The site on the bacterial SsrA-binding protein posed a problem of mixed chemistry. A helical stretch of the target carried acidic and basic side chains interspersed with hydrophobic ones, and a neighboring strand added both polar and nonpolar groups. A binder had to cover the greasy surfaces while leaving each charge either a partner or access to water.

The target sequence was: MEANETVKVVAQNRKARHDYHVIQTYEAGISLLGTEVKSVREGHVNLRDAFARVHEGEVLLYSMGISAYRNRGYTEVDERRVRKLLLNRSEIRKIQRQVLEKGYTLVPLQVYFKGQYLKVELAVVQGKREYDKRVTKEEQQAKRELDREIKNRRKY

The starting design, a minibinder of 86 residues, was: DDEDPLERALRLFREFRRAFLRYFFEEYDRGFTVEEAFERAYRRATERFPEEIREALKTESGREAYKRLQEHLEKYKKKMEEARGQ

Predicted starting complex, target first:
Amino acid sequence: MEANETVKVVAQNRKARHDYHVIQTYEAGISLLGTEVKSVREGHVNLRDAFARVHEGEVLLYSMGISAYRNRGYTEVDERRVRKLLLNRSEIRKIQRQVLEKGYTLVPLQVYFKGQYLKVELAVVQGKREYDKRVTKEEQQAKRELDREIKNRRKY
Amino acid sequence: DDEDPLERALRLFREFRRAFLRYFFEEYDRGFTVEEAFERAYRRATERFPEEIREALKTESGREAYKRLQEHLEKYKKKMEEARGQ
Repeated sequence: MEANETVKVVAQNRKARHDYHVIQTYEAGISLLGTEVKSVREGHVNLRDAFARVHEGEVLLYSMGISAYRNRGYTEVDERRVRKLLLNRSEIRKIQRQVLEKGYTLVPLQVYFKGQYLKVELAVVQGKREYDKRVTKEEQQAKRELDREIKNRRKY
Repeated sequence: DDEDPLERALRLFREFRRAFLRYFFEEYDRGFTVEEAFERAYRRATERFPEEIREALKTESGREAYKRLQEHLEKYKKKMEEARGQ
């Protein structure tokens, strides 16, 4: 039971939803630098070109933009620095198999706060063209099976 | 085994569709209307795969495949009504 469990969406990746079919999703943690927190709470997050890779047993998120919070004379943070996603080991192994064996891609679909913690909805996805080919093949087979059954039964 | 969620869902709903088709004609041959045979066949097929459907619905691939299955079965019902004068 979690008394503070509210979800506030910070950013969504509408391009990814348009371009891909989602196979499966995972809830990943992500650590922010202190300098990033305010920008993220204000919704200054860009997911459009973001993607993830499995590297040496870790899942790394690339090209997620967090706008720099402007302070005079203070630390400048790379807005698109690589960020580590926090997932358990069994999830990482499953993701790695999906990427390596099936050729799926990893993309973030949205970023949200769950209570005080920032979470990333990480998706294993397939390009819509390939997904459509698989679904069309199933639908064509279904049609052939129905047509065959109707034809067979006309004799009775 | 390590079959991915999309492949598992497509296989399950292929099996569902095939069982549904068999049950539909069994009920129709018993004298039910197309609509009645459809409803009876859908119920029988759903009862045949209860755990498998629950597992498939845990993933977005499975939920989307199930939605497409339902849409396909409705188109099938319409085609049967046209072919049988129902």

The binder laid its first and fourth helices along the target from Y131 to R153. It also reached the target's strand at H21, V22 and I23, and its N-terminal loop lay near target K102 and Y104. All structures and changes in binding described here came from computation, not from experiment.

## D4H

The predicted effect of D4H was negative. In the binder's N-terminal loop, D4 had rested against target K102 and Y104 and formed a hydrogen bond to the tyrosine. The mutant could not be placed reliably on the target, so the contacts of H4 were unknown. A small carboxylate probably suited a lysine and a phenolic hydroxyl better than a larger, mostly neutral ring did. D4 was retained.

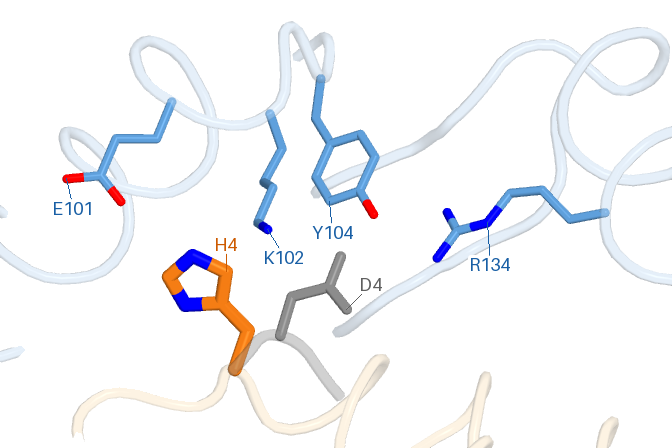
D4H is shown on the earlier design's pose near target K102, Y104 and R134, with the old side chain gray, the new one orange and target residues blue. Here and below, any dashes link polar atoms that lie close in one sampled model; some don't hold up in repeat predictions, and the text doesn't count them.

## E7P

With E7P, in the first helix, computed binding went down. Binder E7 had formed salt bridges with target K102 and R134, whereas the mutant gave no dependable bound arrangement. Proline removed both the charge and a backbone NH, so lost ion pairs, a disturbed helix or both could have been responsible. The starting design remained the best so far.

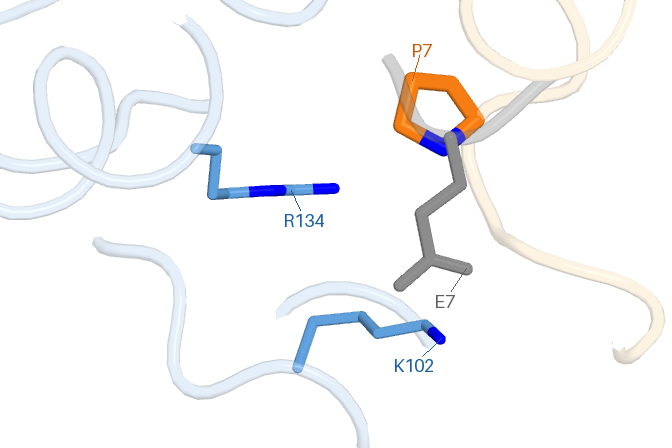
E7P is overlaid on the earlier pose beside target K102 and R134.

## A65V

A65V brought a large predicted gain. Alanine at this fourth-helix position had made no steady contact, but valine reached the ring of target Y131. On the binder's first helix, L10 now met target R134 and V135, and F13 met target E138. Some contacts were lost, including the salt bridge from binder E7 to target R134. The added methyl groups plausibly filled a gap and let both helices settle against the target. The mutant became the best design so far, and V65 was carried forward.

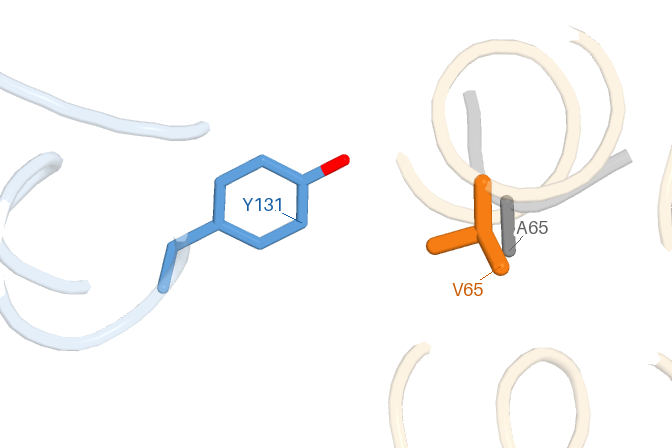
A65V is shown with target Y131.

## R68S

The R68S mutant came out far behind in the prediction. From the fourth helix, R68 had paired with target D132 and E139 while lying against V135. Serine only grazed V135 and E139, and binder L10 also lost its contact with V135. Arginine appeared to match this mixed surface, offering a hydrocarbon stem to the valine and a positive tip to the acids. It was kept.

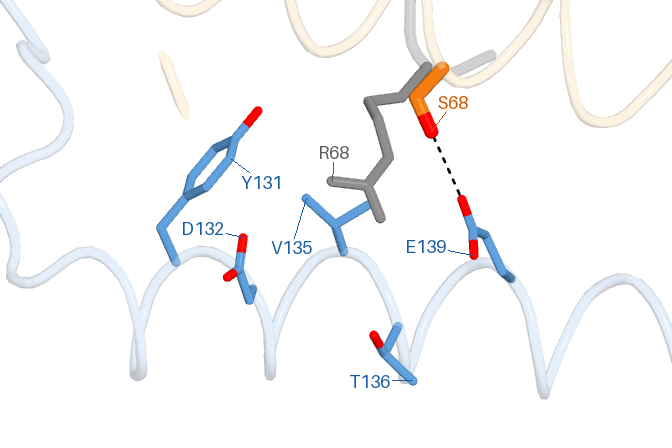
R68S is shown among target Y131, D132, V135, T136 and E139.

## D2Y and L6W

Together, D2Y and L6W were expected to hurt considerably. Binder D2, in the N-terminal loop, had formed a salt bridge with target R97, and L6, in the first helix, had nestled among target I23, Y131 and R134. No trustworthy placement emerged for the mutant. Tryptophan may have been too bulky for that space, but tyrosine also removed a charge, and the two effects could not be separated. Neither mutation was kept.

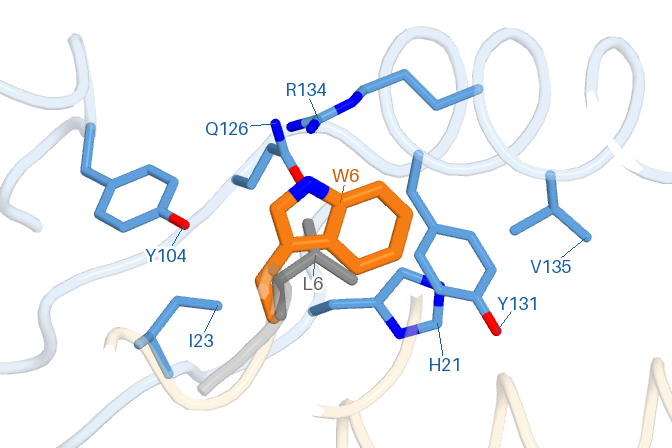
L6W is shown with surrounding target residues, including H21, I23, Y131 and R134.

## E60L

Computed binding went down sharply with E60L. The glutamate, in the fourth helix, had paired with the target's R17 and touched V22. Leucine preserved the V22 contact but could not form the ion pair. A new salt bridge between the binder's own R17 and target E138 evidently did not compensate. The result suggested that charge mattered more here than extra nonpolar surface, and E60 stayed.

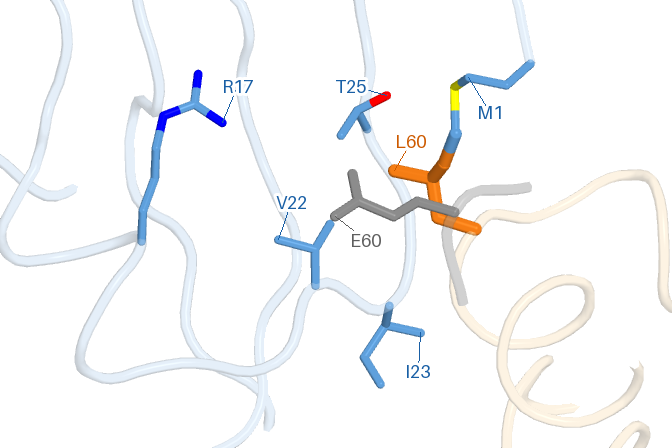
E60L is shown near target R17, V22 and I23.

## K79E

K79E left computed binding about level. Binder K79, late in the fourth helix, had paired with target D147 while sitting close to the like charge of K143. Glutamate reversed the arrangement, pairing with K143 and sitting close to D147, and both side chains touched target L146. One attraction and one repulsion had apparently been exchanged for their equivalents. The mutation was not adopted.

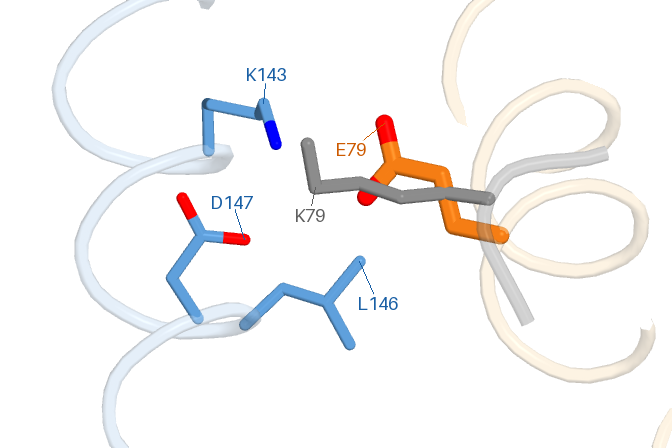
K79E is shown with target K143, L146 and D147.

## Y76F

Y76F produced a large predicted loss. The fourth-helix tyrosine had leaned on target L146, and phenylalanine touched both L146 and I150. Farther away, binder S61 lost its hydrogen bond to target H21 and binder F25 lost contact with L146, while binder D4 and E7 gained salt bridges to target R134. These scattered changes hinted at a shift of the whole binder, but the local contacts did not explain the loss. Y76 remained in the best design so far.

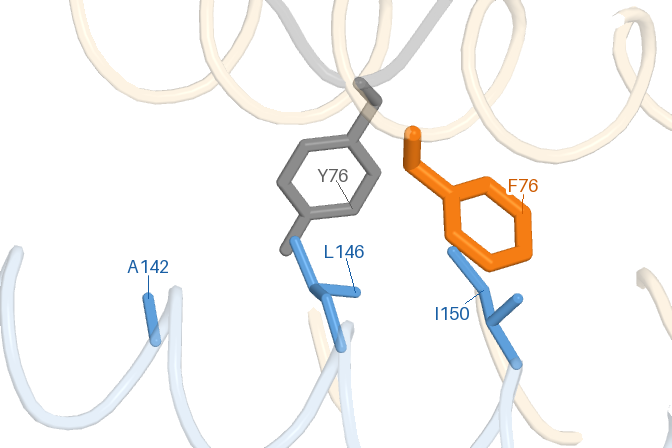
Y76F is shown beside target A142, L146 and I150.

## S61F

The predicted effect of S61F was strongly negative. Binder S61 had held the fourth helix close to the target's strand, touching H21 and I23, with a hydrogen bond to H21 and a backbone hydrogen bond to V22. Phenylalanine kept the I23 contact but otherwise engaged target Y131, and the salt bridge from binder E60 to target R17 disappeared. The ring probably displaced the helix from a spot suited to a small polar residue. Serine was retained.

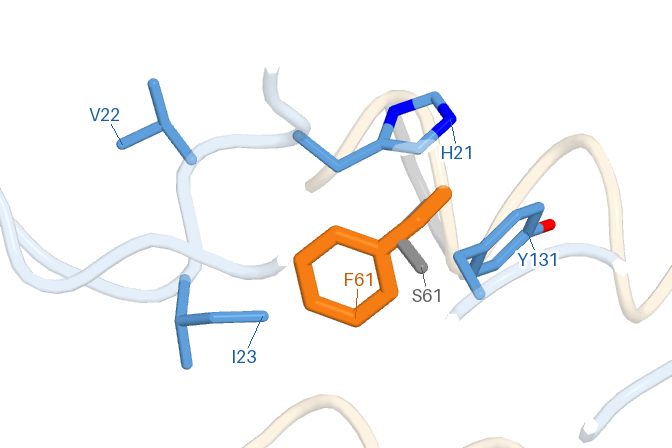
S61F is shown with target H21, V22, I23 and Y131, with the old binder laid onto the new pose.

## R14V and E64D

The mutant combining R14V and E64D came out behind in the prediction. On the first helix, R14 had formed a salt bridge with target E138, which valine scarcely reached. On the fourth, E64 had hydrogen-bonded to target H21, whereas the shorter aspartate bonded to target Y131. Either the missing ion pair or the change of partner could have caused the loss, and both mutations were set aside.

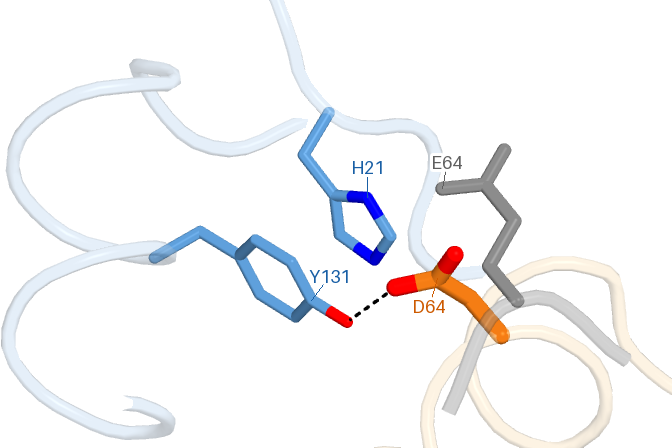
E64D is shown with target H21 and Y131.

## R17N

Computed binding went up with R17N in the binder's first helix. Arginine had touched target A142 and paired with E145, and asparagine kept only the A142 contact. Elsewhere, binder E7 regained its salt bridge with target R134, binder R14 lay against target E138, and binder K79 reached target I150. A shorter side chain opposite the small alanine may have eased the overall fit enough to outweigh the lost ion pair. N17 joined V65 in the best design so far.

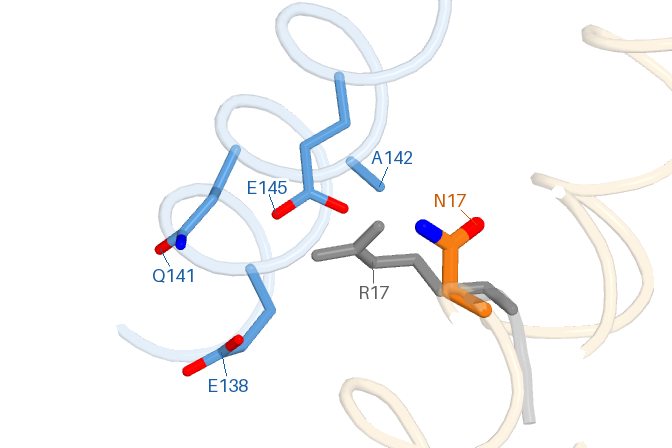
The binder's R17N is shown with target E138, Q141, A142 and E145.

## L10F

L10F gave a predicted loss. The first-helix leucine had rested on target R134 and V135, and phenylalanine extended that reach to Y131 and E138. However, binder L6 lost contact with target R134, and binder R68 lost its salt bridge to target D132. The larger ring seemed to gain its contacts at its neighbors' expense, and L10 was kept.

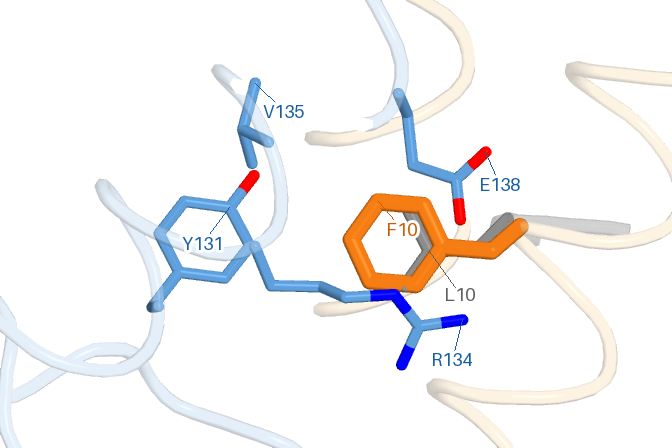
L10F is shown among target Y131, R134, V135 and E138.

## Q86E

The predicted effect of Q86E was roughly neutral. The binder's C-terminal glutamine had hydrogen-bonded to target R154, yet glutamate made no lasting contact despite its complementary charge. A chain end is often mobile and well solvated, which may explain why the bond counted for little. Q86 stayed.

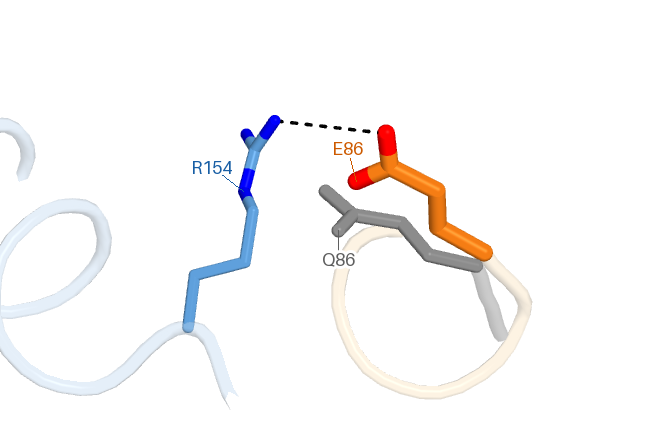
Q86E is shown with target R154.

## H72L

With H72L, computed binding was essentially unchanged. The fourth-helix histidine had lain against target E139 and A142, whereas leucine merely brushed A142. Binder N17 gained a hydrogen bond to target E145. Either the histidine contributed little or the new bond offset its removal. The mutation was not carried forward.

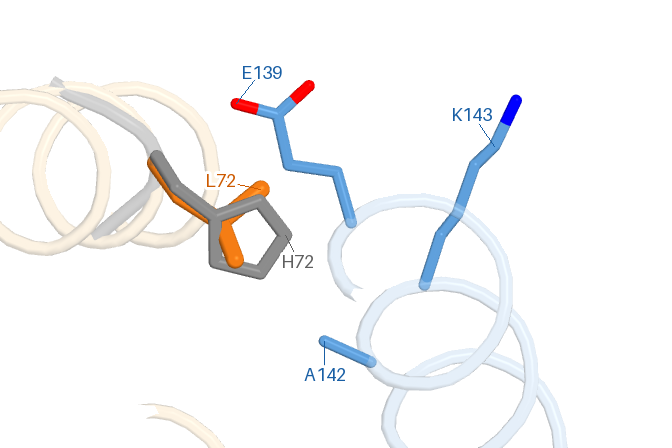
H72L is shown near target E139, A142 and K143.

## N17T and Y76L

The mutant with N17T and Y76L came out ahead in the prediction. Binder T17 touched target A142, as asparagine had. Binder Y76, which in the best design so far touched target L146 and hydrogen-bonded to the backbone of A142, gave way to a leucine lying against K143 and L146. In the N-terminal loop, D2 gained a backbone hydrogen bond and D4 a salt bridge, both to target K102, while binder E7 lost its pairing with target R134.

Since leucine also lacked a hydroxyl, the earlier loss with phenylalanine did not mean that this group was indispensable. Side-chain shape or the different residue at position 17 may have mattered, and neither mutation could be credited alone. Both were kept.

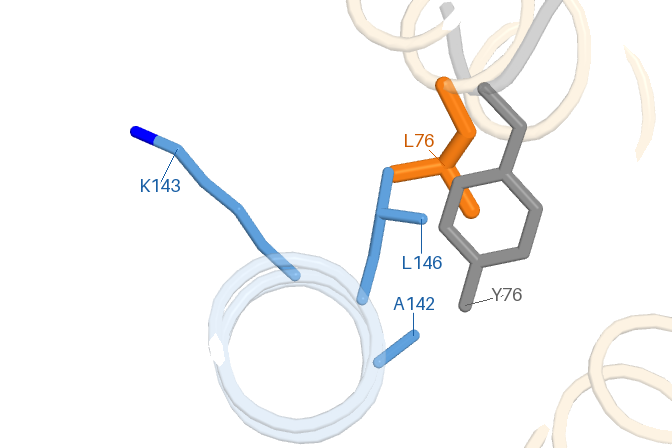
Y76L is shown with target A142, K143 and L146.

## What the predictions favored

The best design overall differed from the start by R17T, A65V and Y76L, and came out far ahead of it in predicted binding, with a confidently modelled interface.

Its sequence was: DDEDPLERALRLFREFTRAFLRYFFEEYDRGFTVEEAFERAYRRATERFPEEIREALKTESGREVYKRLQEHLEKLKKKMEEARGQ

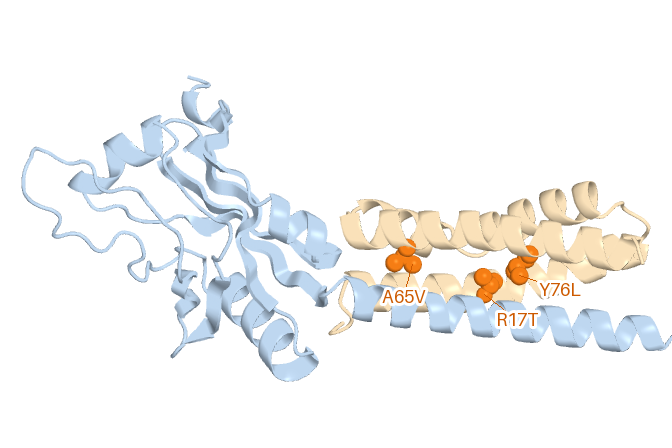
The whole final complex is shown with the target pale blue, the binder pale orange and the side chains that differ from the start as orange spheres.

The predictions favored moderately sized aliphatic side chains on the binder: V65 against target Y131, L6 against I23 and Y131, and L10 against R134 and V135. Around these they favored matched polar groups, with binder R68 spanning target D132 and E139, E60 facing target R17, and a small hydrogen-bonding S61 beside target H21. Acids at binder positions 4 and 7 suited the region around target K102. Farther along, a short polar residue at binder position 17 was preferred opposite target A142, and L76 suited target L146, at least alongside T17.

The changes to avoid were those that removed the charges at binder positions 4, 7, 60 or 68, or put phenylalanine at 10, 61 or 76. Proline in the first helix and tryptophan at position 6 were also suspect, though their effects were not isolated. The mutations at 72, 79 and 86 made little difference. Added bulk was expected to help where it appeared to fill a gap, and to hurt where it seemed to crowd neighbors away from their partners.